Scientist: The target is a DUF2092 domain-containing protein from Caulobacter: MSVLRKILAGSIALPLAIGLGAAAHAQAKAAPATKPDADALAALNKMGAALRALTAFTITADVTTEQVLENGQKLQYGGDVRIEAQRPGAFKISTKSERQEREIYYDGKSLTVFAPTIGYYASVPAPSTIGATLDYVSDKYGVEVPLADLFSLGVDPALTAKIQSGFDVGPATVDGKKCEHYAFRQKEADWQVWISSDGPALPCKMVVTTTQDPAQPQYTAVMKWESSAPPQAAYTFNPPANAHRITLADAKTGSAK

The starting nanobody, numbered sequentially along its chain, is: DVQLVESGGGLVQPGGSLRLSCAASGRTFDILIIGWFRQAPGKEREFIGAIILVLNVYYYALSEKGRFTISRDNSKNTLYLQMNSLRPEDTAVYYCAALAPSPRNPSSLETYWGQGTLVTVSS

Here is the predicted structure of the unmutated complex.
């Protein structure tokens, strides 16, 4: 499973619908994109190195997601994501939209998903590192973490190995910040990243397009980075008095035995 | 409002399989939990399992059967119940239910029920 698919948490795998460009003439065909441009790959590697250099970080992101209805109509949802993380083994991720809230806590031993609006939570034992935990809960429970690729980029070389094409789009301003815009294609998704031109090469913005779906739904995140480290207590889940604990079901069997 | 319509019930032999569907309509974007219940003749309604949508978490009643699987198709607003290795004691009306905010008081939650679909497992 592609690491980029994890950014599309909440999307169901959809039938592939790929239109090839005008392949009948050499002038109409896309450049033979058997590999991405060297400068685009170098930019990703520099961003990965900048992300790995962060031992603790806080991100706030304005996000939009799209849901495709059966009749093909797309609905856009806005929301906010806050990520507080400490390598190698802690994070808290809060997602708020108009109608729903979700919190995910990981303290190096356990991962907890909590829905404040309805008061349900589930906790499972988890591996000792962020990357292993994200893979484990996705594979076993179907729990998808927003912006999970930010934790794996520069650690998992398989991410860049799947890129079929990539290029520099040019300079851009994102929320007043100078960034360089890159575009990439892989089998199941197109994606774009804006990487800060000033200071550390951290991402400013990301867009992921699910190309398998004819409606090509998109996920967009505009990110702000904060230098302060959260206190260690931020990663501990303390259930509210009226919260109900439930058991996570194995995603492959759908049964809680 | 929230409307749920079950389908796929019917007569099945012991050991057989059946897939039930629940089509959701109306305020489907407000649904927080959606799941399956059943009620056998003369018995209380029994919880089978549900999805907590905001968490993408599936959970099931404590049952040693392992024969029932819940799945969904968000593009069709449809919840499924796959039932395998059916037994005569699985004969019941099967209900889809959804938990969503009340339209009159959005800070309170309300349960919406489908009409039910009858499953008969004949010996």
């Amino acid at each position: 499973m592609s690491v980029l698919r994890k950014i599309l948490a909440g999307s169901i795998a959809l039938p592939l619908a790929i239109g090839l460009g005008a392949a009948a003439h050499a002038q109409a065909k896309a450049a033979p994109a058997t590999k991405p441009d060297a400068d685009a790959l170098a930019a990703l590697n520099k961003m990965g190195a900048a992300l790995r250099a962060l031992t603790a970080f806080t991100i706030t992101a304005d996000v939009t997601t799209e849901q495709v209805l059966e009749n093909g109509q797309k609905l856009q949802y806005g929301g906010d994501v806050r990520i507080e993380a400490q390598r190698p083994g802690a994070f808290k991720i809060s997602t708020k939209s108009e109608r729903q809230e979700r919190e995910i806590y990981y303290d190096g031993k356990s991962l907890t998903v909590f829905a404040p609006t309805i008061g349900y939570y589930a906790s499972v034992p988890a591996p000792s590192t962020i990357g292993a935990t994200l893979d484990y809960v996705s594979d076993k429970y179907g729990v998808e973490v927003p912006l999970a690729d930010l934790f794996s980029l520069g650690v998992d070389p398989a991410l860049t190995a799947k890129i079929q094409s990539g290029f520099d789009v040019g300079p851009a301003t994102v929320d007043g910040k100078k960034c360089e815009h890159y575009a990439f294609r892989q089998k199941e998704a197109d994606w774009q990243v804006w990487i800060s031109s000033d200071g550390p090469a951290l991402p400013c913005k990301m867009v992921v397009t699910t190309t398998q779906d004819p409606a090509q739904p998109q996920y967009t995140a505009v990110m702000k980075w904060e230098s302060s480290a959260p206190p260690q207590a931020a990663y501990t889940f303390n259930p509210p008095a009226n919260a109900h604990r439930i058991t996570l079901a194995d995603a492959k069997t759908g049964s809680a035995k | 409002d929230v409307q749920l319509v079950e389908s796929g019930g019917g007569l099945v032999q012991p050991g057989g399989s059946l897939r039930l569907s629940c089509a959701a309509s109306g305020r489907t974007f407000d649904i927080l939990i959606i799941g399956w219940f059943r009620q056998a003749p003369g018995k209380e309604r029994e919880f089978i399992g549900a999805i907590i949508l905001v968490l993408n978490v599936y959970y099931y009643a404590l049952s040693e059967k392992g024969r029932f699987t819940i799945s969904r198709d968000n593009s069709k607003n449809t919840l499924y119940l796959q039932m395998n290795s059916l037994r005569p004691e699985d004969t019941a009306v099967y209900y889809c239910a959804a938990l969503a905010p009340s339209p009159r008081n959005p800070s309170s939650l309300e349960t919406y029920w489908g009409q039910g679909t009858l499953v008969t497992v004949s010996s």

Colleague: All structures and binding effects here are computed predictions, not measurements.

Scientist: What do D30P and V54L do to the starting nanobody?

Colleague: They are predicted to destabilize the complex, so the start remains the running best. Originally, binder Asp30 forms a salt bridge with target Arg99, and binder Val54 rests against target Gln100. The variant has no reliable pose. Proline cannot keep that charge pairing, but either mutation could be responsible.

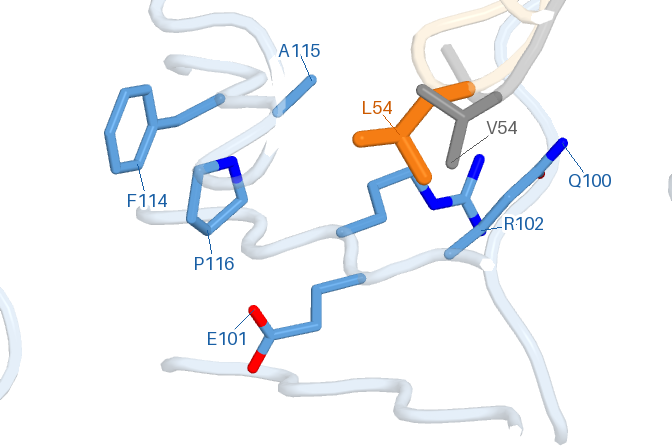
V54L overlaid on the earlier pose, with the old side chain gray, the new one orange, and target residues including Gln100 and Arg102 blue. In every panel, a dashed line is a polar contact in that particular model; some don't hold up in repeat predictions, and the text doesn't count them.

Scientist: What about L55F?

Colleague: It is predicted to stabilize the complex and joins the running best. In the binder's CDR2 loop, both leucine and phenylalanine contact target Arg102, Val113, Phe114 and Ala115. The pose shifts, and binder Asn56 loses its hydrogen bond to the backbone of target Gly142. The larger ring probably fills this mostly nonpolar patch better.

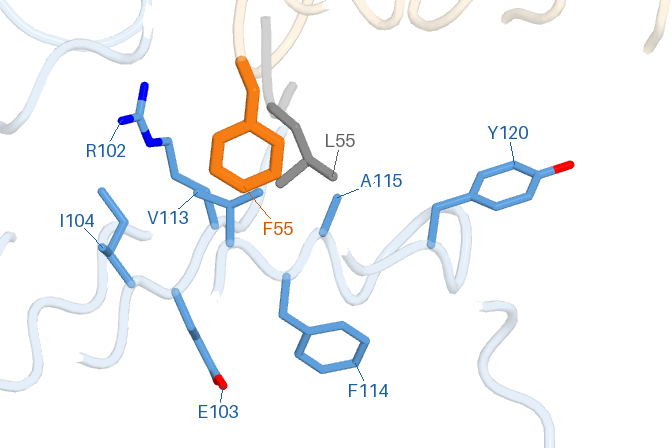
L55F beside target Arg102, Val113, Phe114 and Ala115.

Scientist: How does a design with V57E and Y58F fare?

Colleague: Strong destabilization is predicted, so neither is kept. In the running best, binder Val57 lies against target Leu248, and binder Tyr58 shares a backbone hydrogen bond with target Ala249. The variant cannot be placed with confidence. A charge beside leucine is plausibly costly, though that mutation is not tested alone.

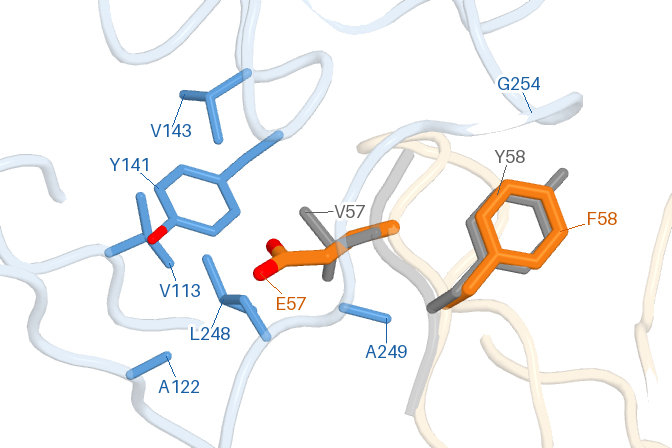
V57E and Y58F overlaid on the earlier pose, near target Leu248 and Ala249.

Scientist: And L32Q with P106W?

Colleague: Predicted stability is about the same, and the running best stands. In CDR1, binder Leu32 contacts target Ile118, whereas glutamine only grazes target Arg99 and Gln100. In CDR3, binder Pro106 has no consistent partner, but tryptophan meets target Arg99 in a shifted pose. A loss and a gain may cancel.

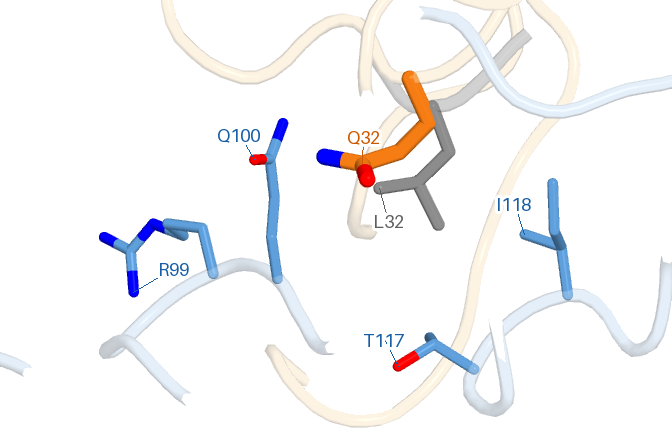
L32Q with target Arg99, Gln100 and Ile118.

Scientist: What happens with N56S and Y58W?

Colleague: The pair is predicted to destabilize the complex greatly and is dropped. Beforehand, binder Asn56 only brushes target Ile12, Tyr141 and Gly142, while binder Tyr58 bonds to target Ala249 through its backbone. No dependable pose emerges afterward, and the old contacts do not explain so large a loss.

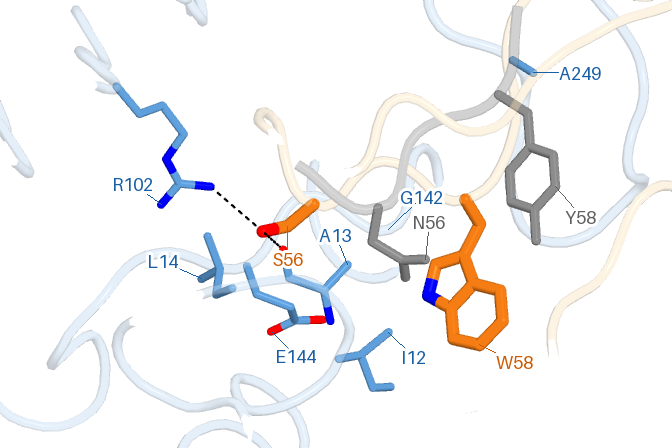
N56S and Y58W with target Ile12, Gly142 and Ala249.

Scientist: What about I52L and V57L?

Colleague: They are predicted to destabilize the complex sharply, so the running best is unchanged. Binder Ile52 sits against target Tyr120 and Ile246, and binder Val57 against target Leu248. Where the leucines would sit is uncertain. Both mutations preserve nonpolar character, which suggests a problem of shape or size.

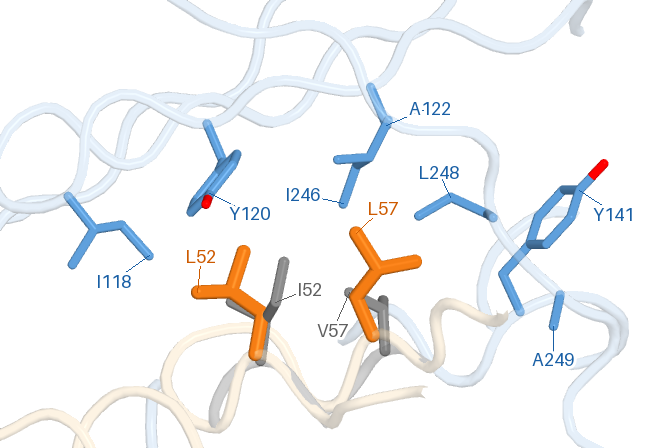
I52L and V57L overlaid on the earlier pose, near target Tyr120, Ile246 and Leu248.

Scientist: And F55H together with N56L?

Colleague: A large destabilization is expected, and both are discarded. Binder Phe55 covers the patch around target Val113 and Phe114, with binder Asn56 at the fringe of the interface. The variant has no trustworthy pose. Polar histidine may suit that patch poorly, but replacing asparagine could also account for the result.

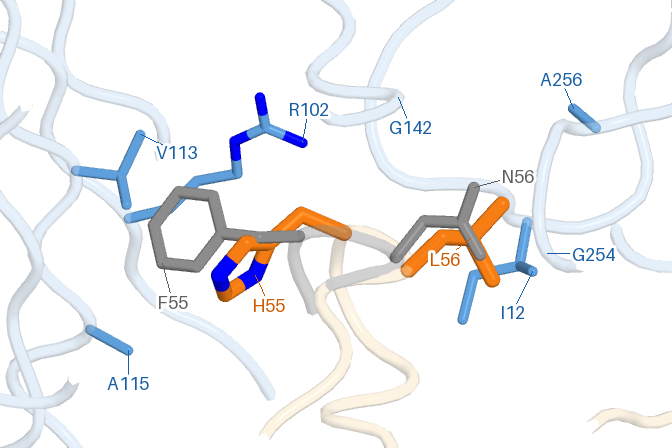
F55H and N56L overlaid on the earlier pose, near target Arg102, Val113 and Gly142.

Scientist: How do Y58A and P101R compare with the running best?

Colleague: They are predicted to stabilize the complex, and both carry forward. Binder Ala58 keeps tyrosine's backbone hydrogen bond to target Ala249, which needs no ring. Where binder Pro101 has no lasting contact, arginine reaches from CDR3 to hydrogen-bond with target Thr117 and the backbone of target Arg99. The pose shifts, bringing binder Arg27 near the like charge of target Arg99. The new bonds may outweigh that repulsion, but neither mutation can be credited alone.

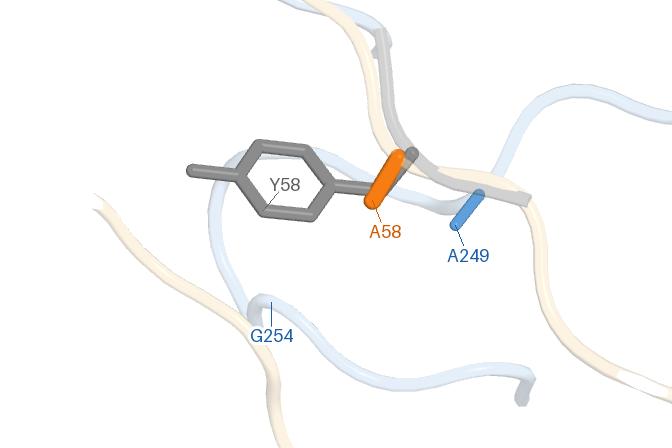
Y58A beside target Ala249 and Gly254.

Scientist: What does I52L do when paired with S102R?

Colleague: This design is predicted to stabilize the complex and becomes the running best. Binder Ile52, by now against target Ile118 and Tyr120, gives way to a leucine against target Ala115 and Ile118. Binder position 102 finds no steady partner as serine or arginine. Elsewhere, binder Phe55 gains contact with target Ile104, and binder Arg101 settles against target Thr117. Closer packing may be the reason, whichever mutation brings it about. It also casts suspicion on V57L in the earlier pairing, although the background differs.

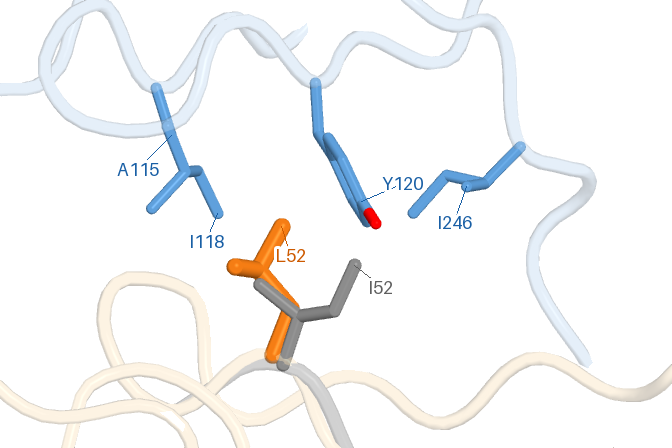
I52L among target Ala115, Ile118, Tyr120 and Ile246.

Scientist: What comes of D30Y and Y59V?

Colleague: The prediction is a strongly destabilized complex, so neither stays. Binder position 30 trades its salt bridge with target Arg99 for a glancing contact with target Glu98. Binder Tyr59 spans target Tyr120 and Ile246, but valine reaches only Ile246. As the pose moves, binder Val54 loses its backbone hydrogen bond to target Arg102. New packing by binder Phe29 and Leu52 apparently does not compensate.

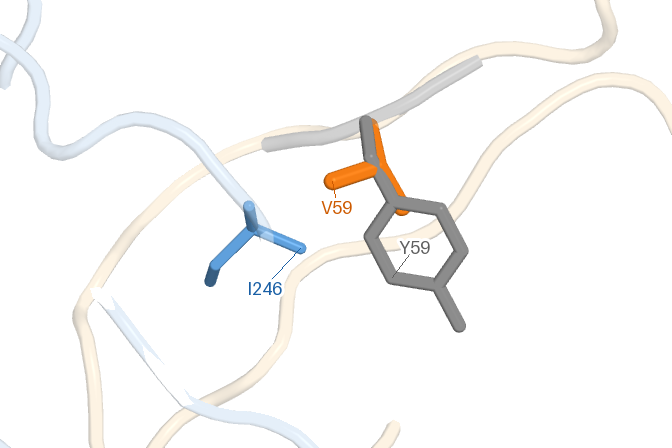
Y59V near target Ile246, with the old binder overlaid on the new pose.

Scientist: And V54Y with V57W?

Colleague: These are predicted to destabilize the complex severely and are set aside. Binder Val54 fits against target Gln100 and Arg102, and binder Val57 against target Leu248. The variant's placement is unresolved, but bulky aromatic rings may not fit where one or both valines sit.

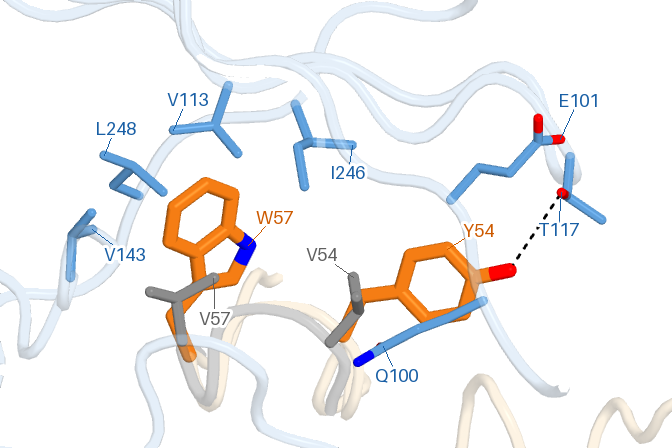
V54Y and V57W with target Gln100, Val113 and Leu248.

Scientist: What does N56V do by itself?

Colleague: It is predicted to destabilize the complex greatly, so asparagine stays. Binder Asn56 only skims target Tyr141 and Gly142, and the valine variant yields no reliable pose, so contacts do not explain this. Asparagine may support a loop turn that other residues adopt less readily, which would also fit the designs carrying serine or leucine here.

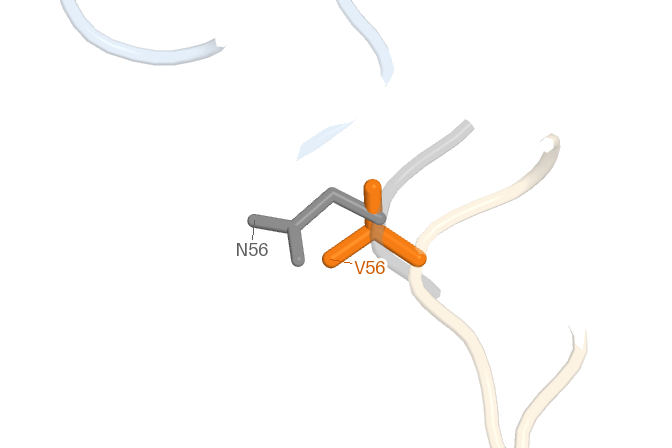
N56V, with no target residue close enough to be drawn.

Scientist: What about F55L and A58Y?

Colleague: Restoring these starting residues is predicted to destabilize the complex, and the running best holds. Binder Leu55 keeps target Arg102 and Val113 and picks up Ala115, but loses Ile104 and Phe114. Binder position 58 bonds to the backbone of target Ala249 either way. In the shifted pose, binder Asn56 regains its bond to target Gly142, while binder Val54 loses its hold on target Arg102. This agrees with the earlier preference for phenylalanine, though A58Y may contribute.

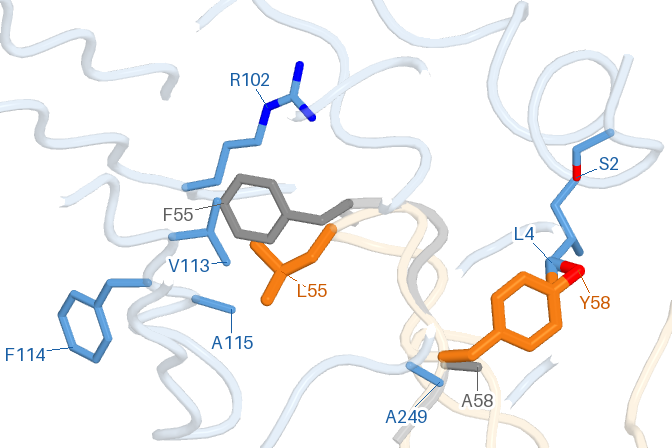
F55L and A58Y with target Arg102, Val113, Phe114 and Ala249.

Scientist: How does Y59M fare?

Colleague: On its own it is predicted to destabilize the complex strongly, so tyrosine remains. Binder Met59 keeps contact with target Ile246 but loses target Tyr120, just as valine does. The pose shifts, with binder Asn77 gaining a hydrogen bond to target Glu70 and binder Arg101 no longer packing against target Thr117. Tyrosine's flat ring probably bridges the target's Tyr120 and Ile246 in a way neither replacement can.

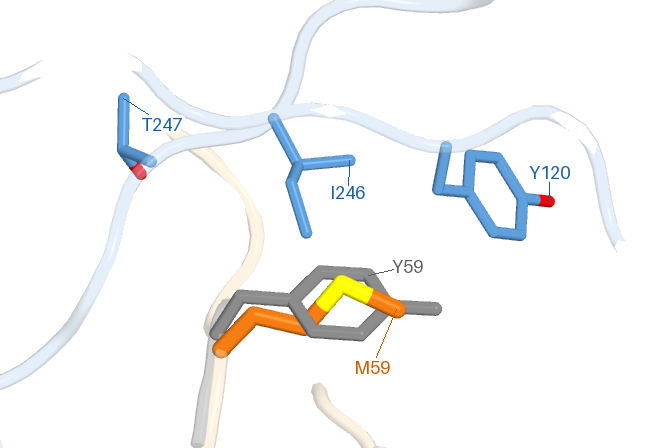
Y59M beside target Tyr120, Ile246 and Thr247.

Scientist: And F29Y with D30W?

Colleague: Together they are predicted to destabilize the complex and are not retained. Binder Phe29 touches target Leu75 and Arg99, while tyrosine keeps only Arg99, adding a backbone hydrogen bond to it. Binder Trp30 lies against target Glu98 and Arg99 in place of the salt bridge. The pose changes, and binder Arg101 loses target Thr117. The added packing may be a poor exchange for those polar interactions.

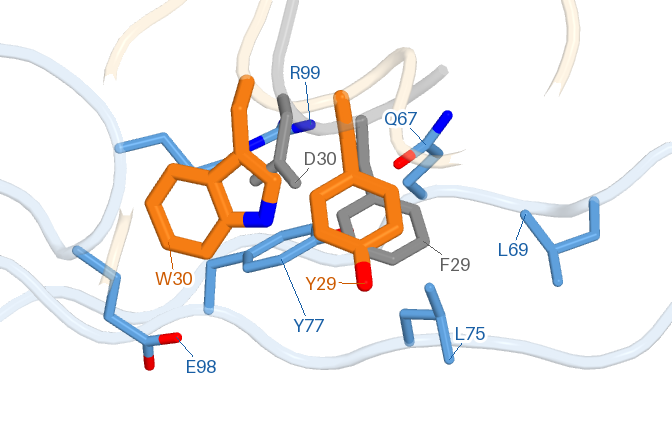
F29Y and D30W with target Leu75, Glu98 and Arg99.

Scientist: Which design is best overall?

Colleague: The one carrying I52L, L55F, Y58A, P101R and S102R. It is predicted to form a far more stable complex than the start, with moderate confidence in the modelled interface. Its sequence is: DVQLVESGGGLVQPGGSLRLSCAASGRTFDILIIGWFRQAPGKEREFIGAILLVFNVAYYALSEKGRFTISRDNSKNTLYLQMNSLRPEDTAVYYCAALARRPRNPSSLETYWGQGTLVTVSS

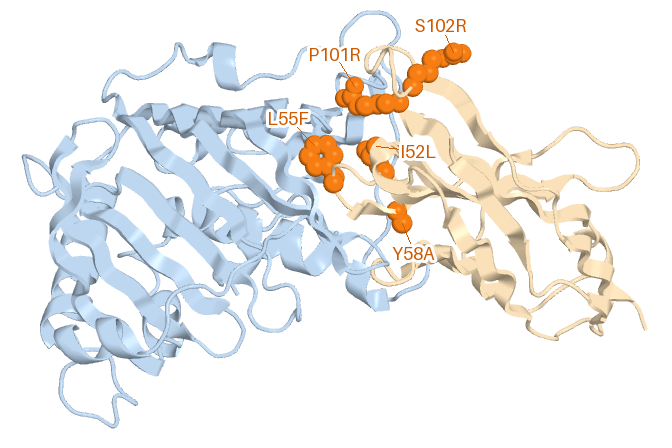
The whole final complex, with the target pale blue, the binder pale orange, and side chains that differ from the start as orange spheres.

Scientist: So what does this target want from a binder?

Colleague: The predictions favor a closely fitted, largely nonpolar CDR2. The clearest evidence supports two aromatic binder residues: Phe55 on the patch around target Val113 and Phe114, and Tyr59 across target Tyr120 and Ile246. Binder Asn56 is also favored despite its sparse contacts.

Paired mutations give more tentative support to compact valines at binder positions 54 and 57, and to leucine at 52 against target Ile118. Alanine suffices at binder position 58, where the backbone does the bonding. Around this core, the predictions favor polar partners, with binder Asp30 facing target Arg99 and binder Arg101 reaching target Thr117.

They argue against removing the binder's rings at 55 or 59 or replacing Asn56 and, less certainly, against adding bulk at 54, adding bulk or charge at 57, or giving up the acidic side chain at 30.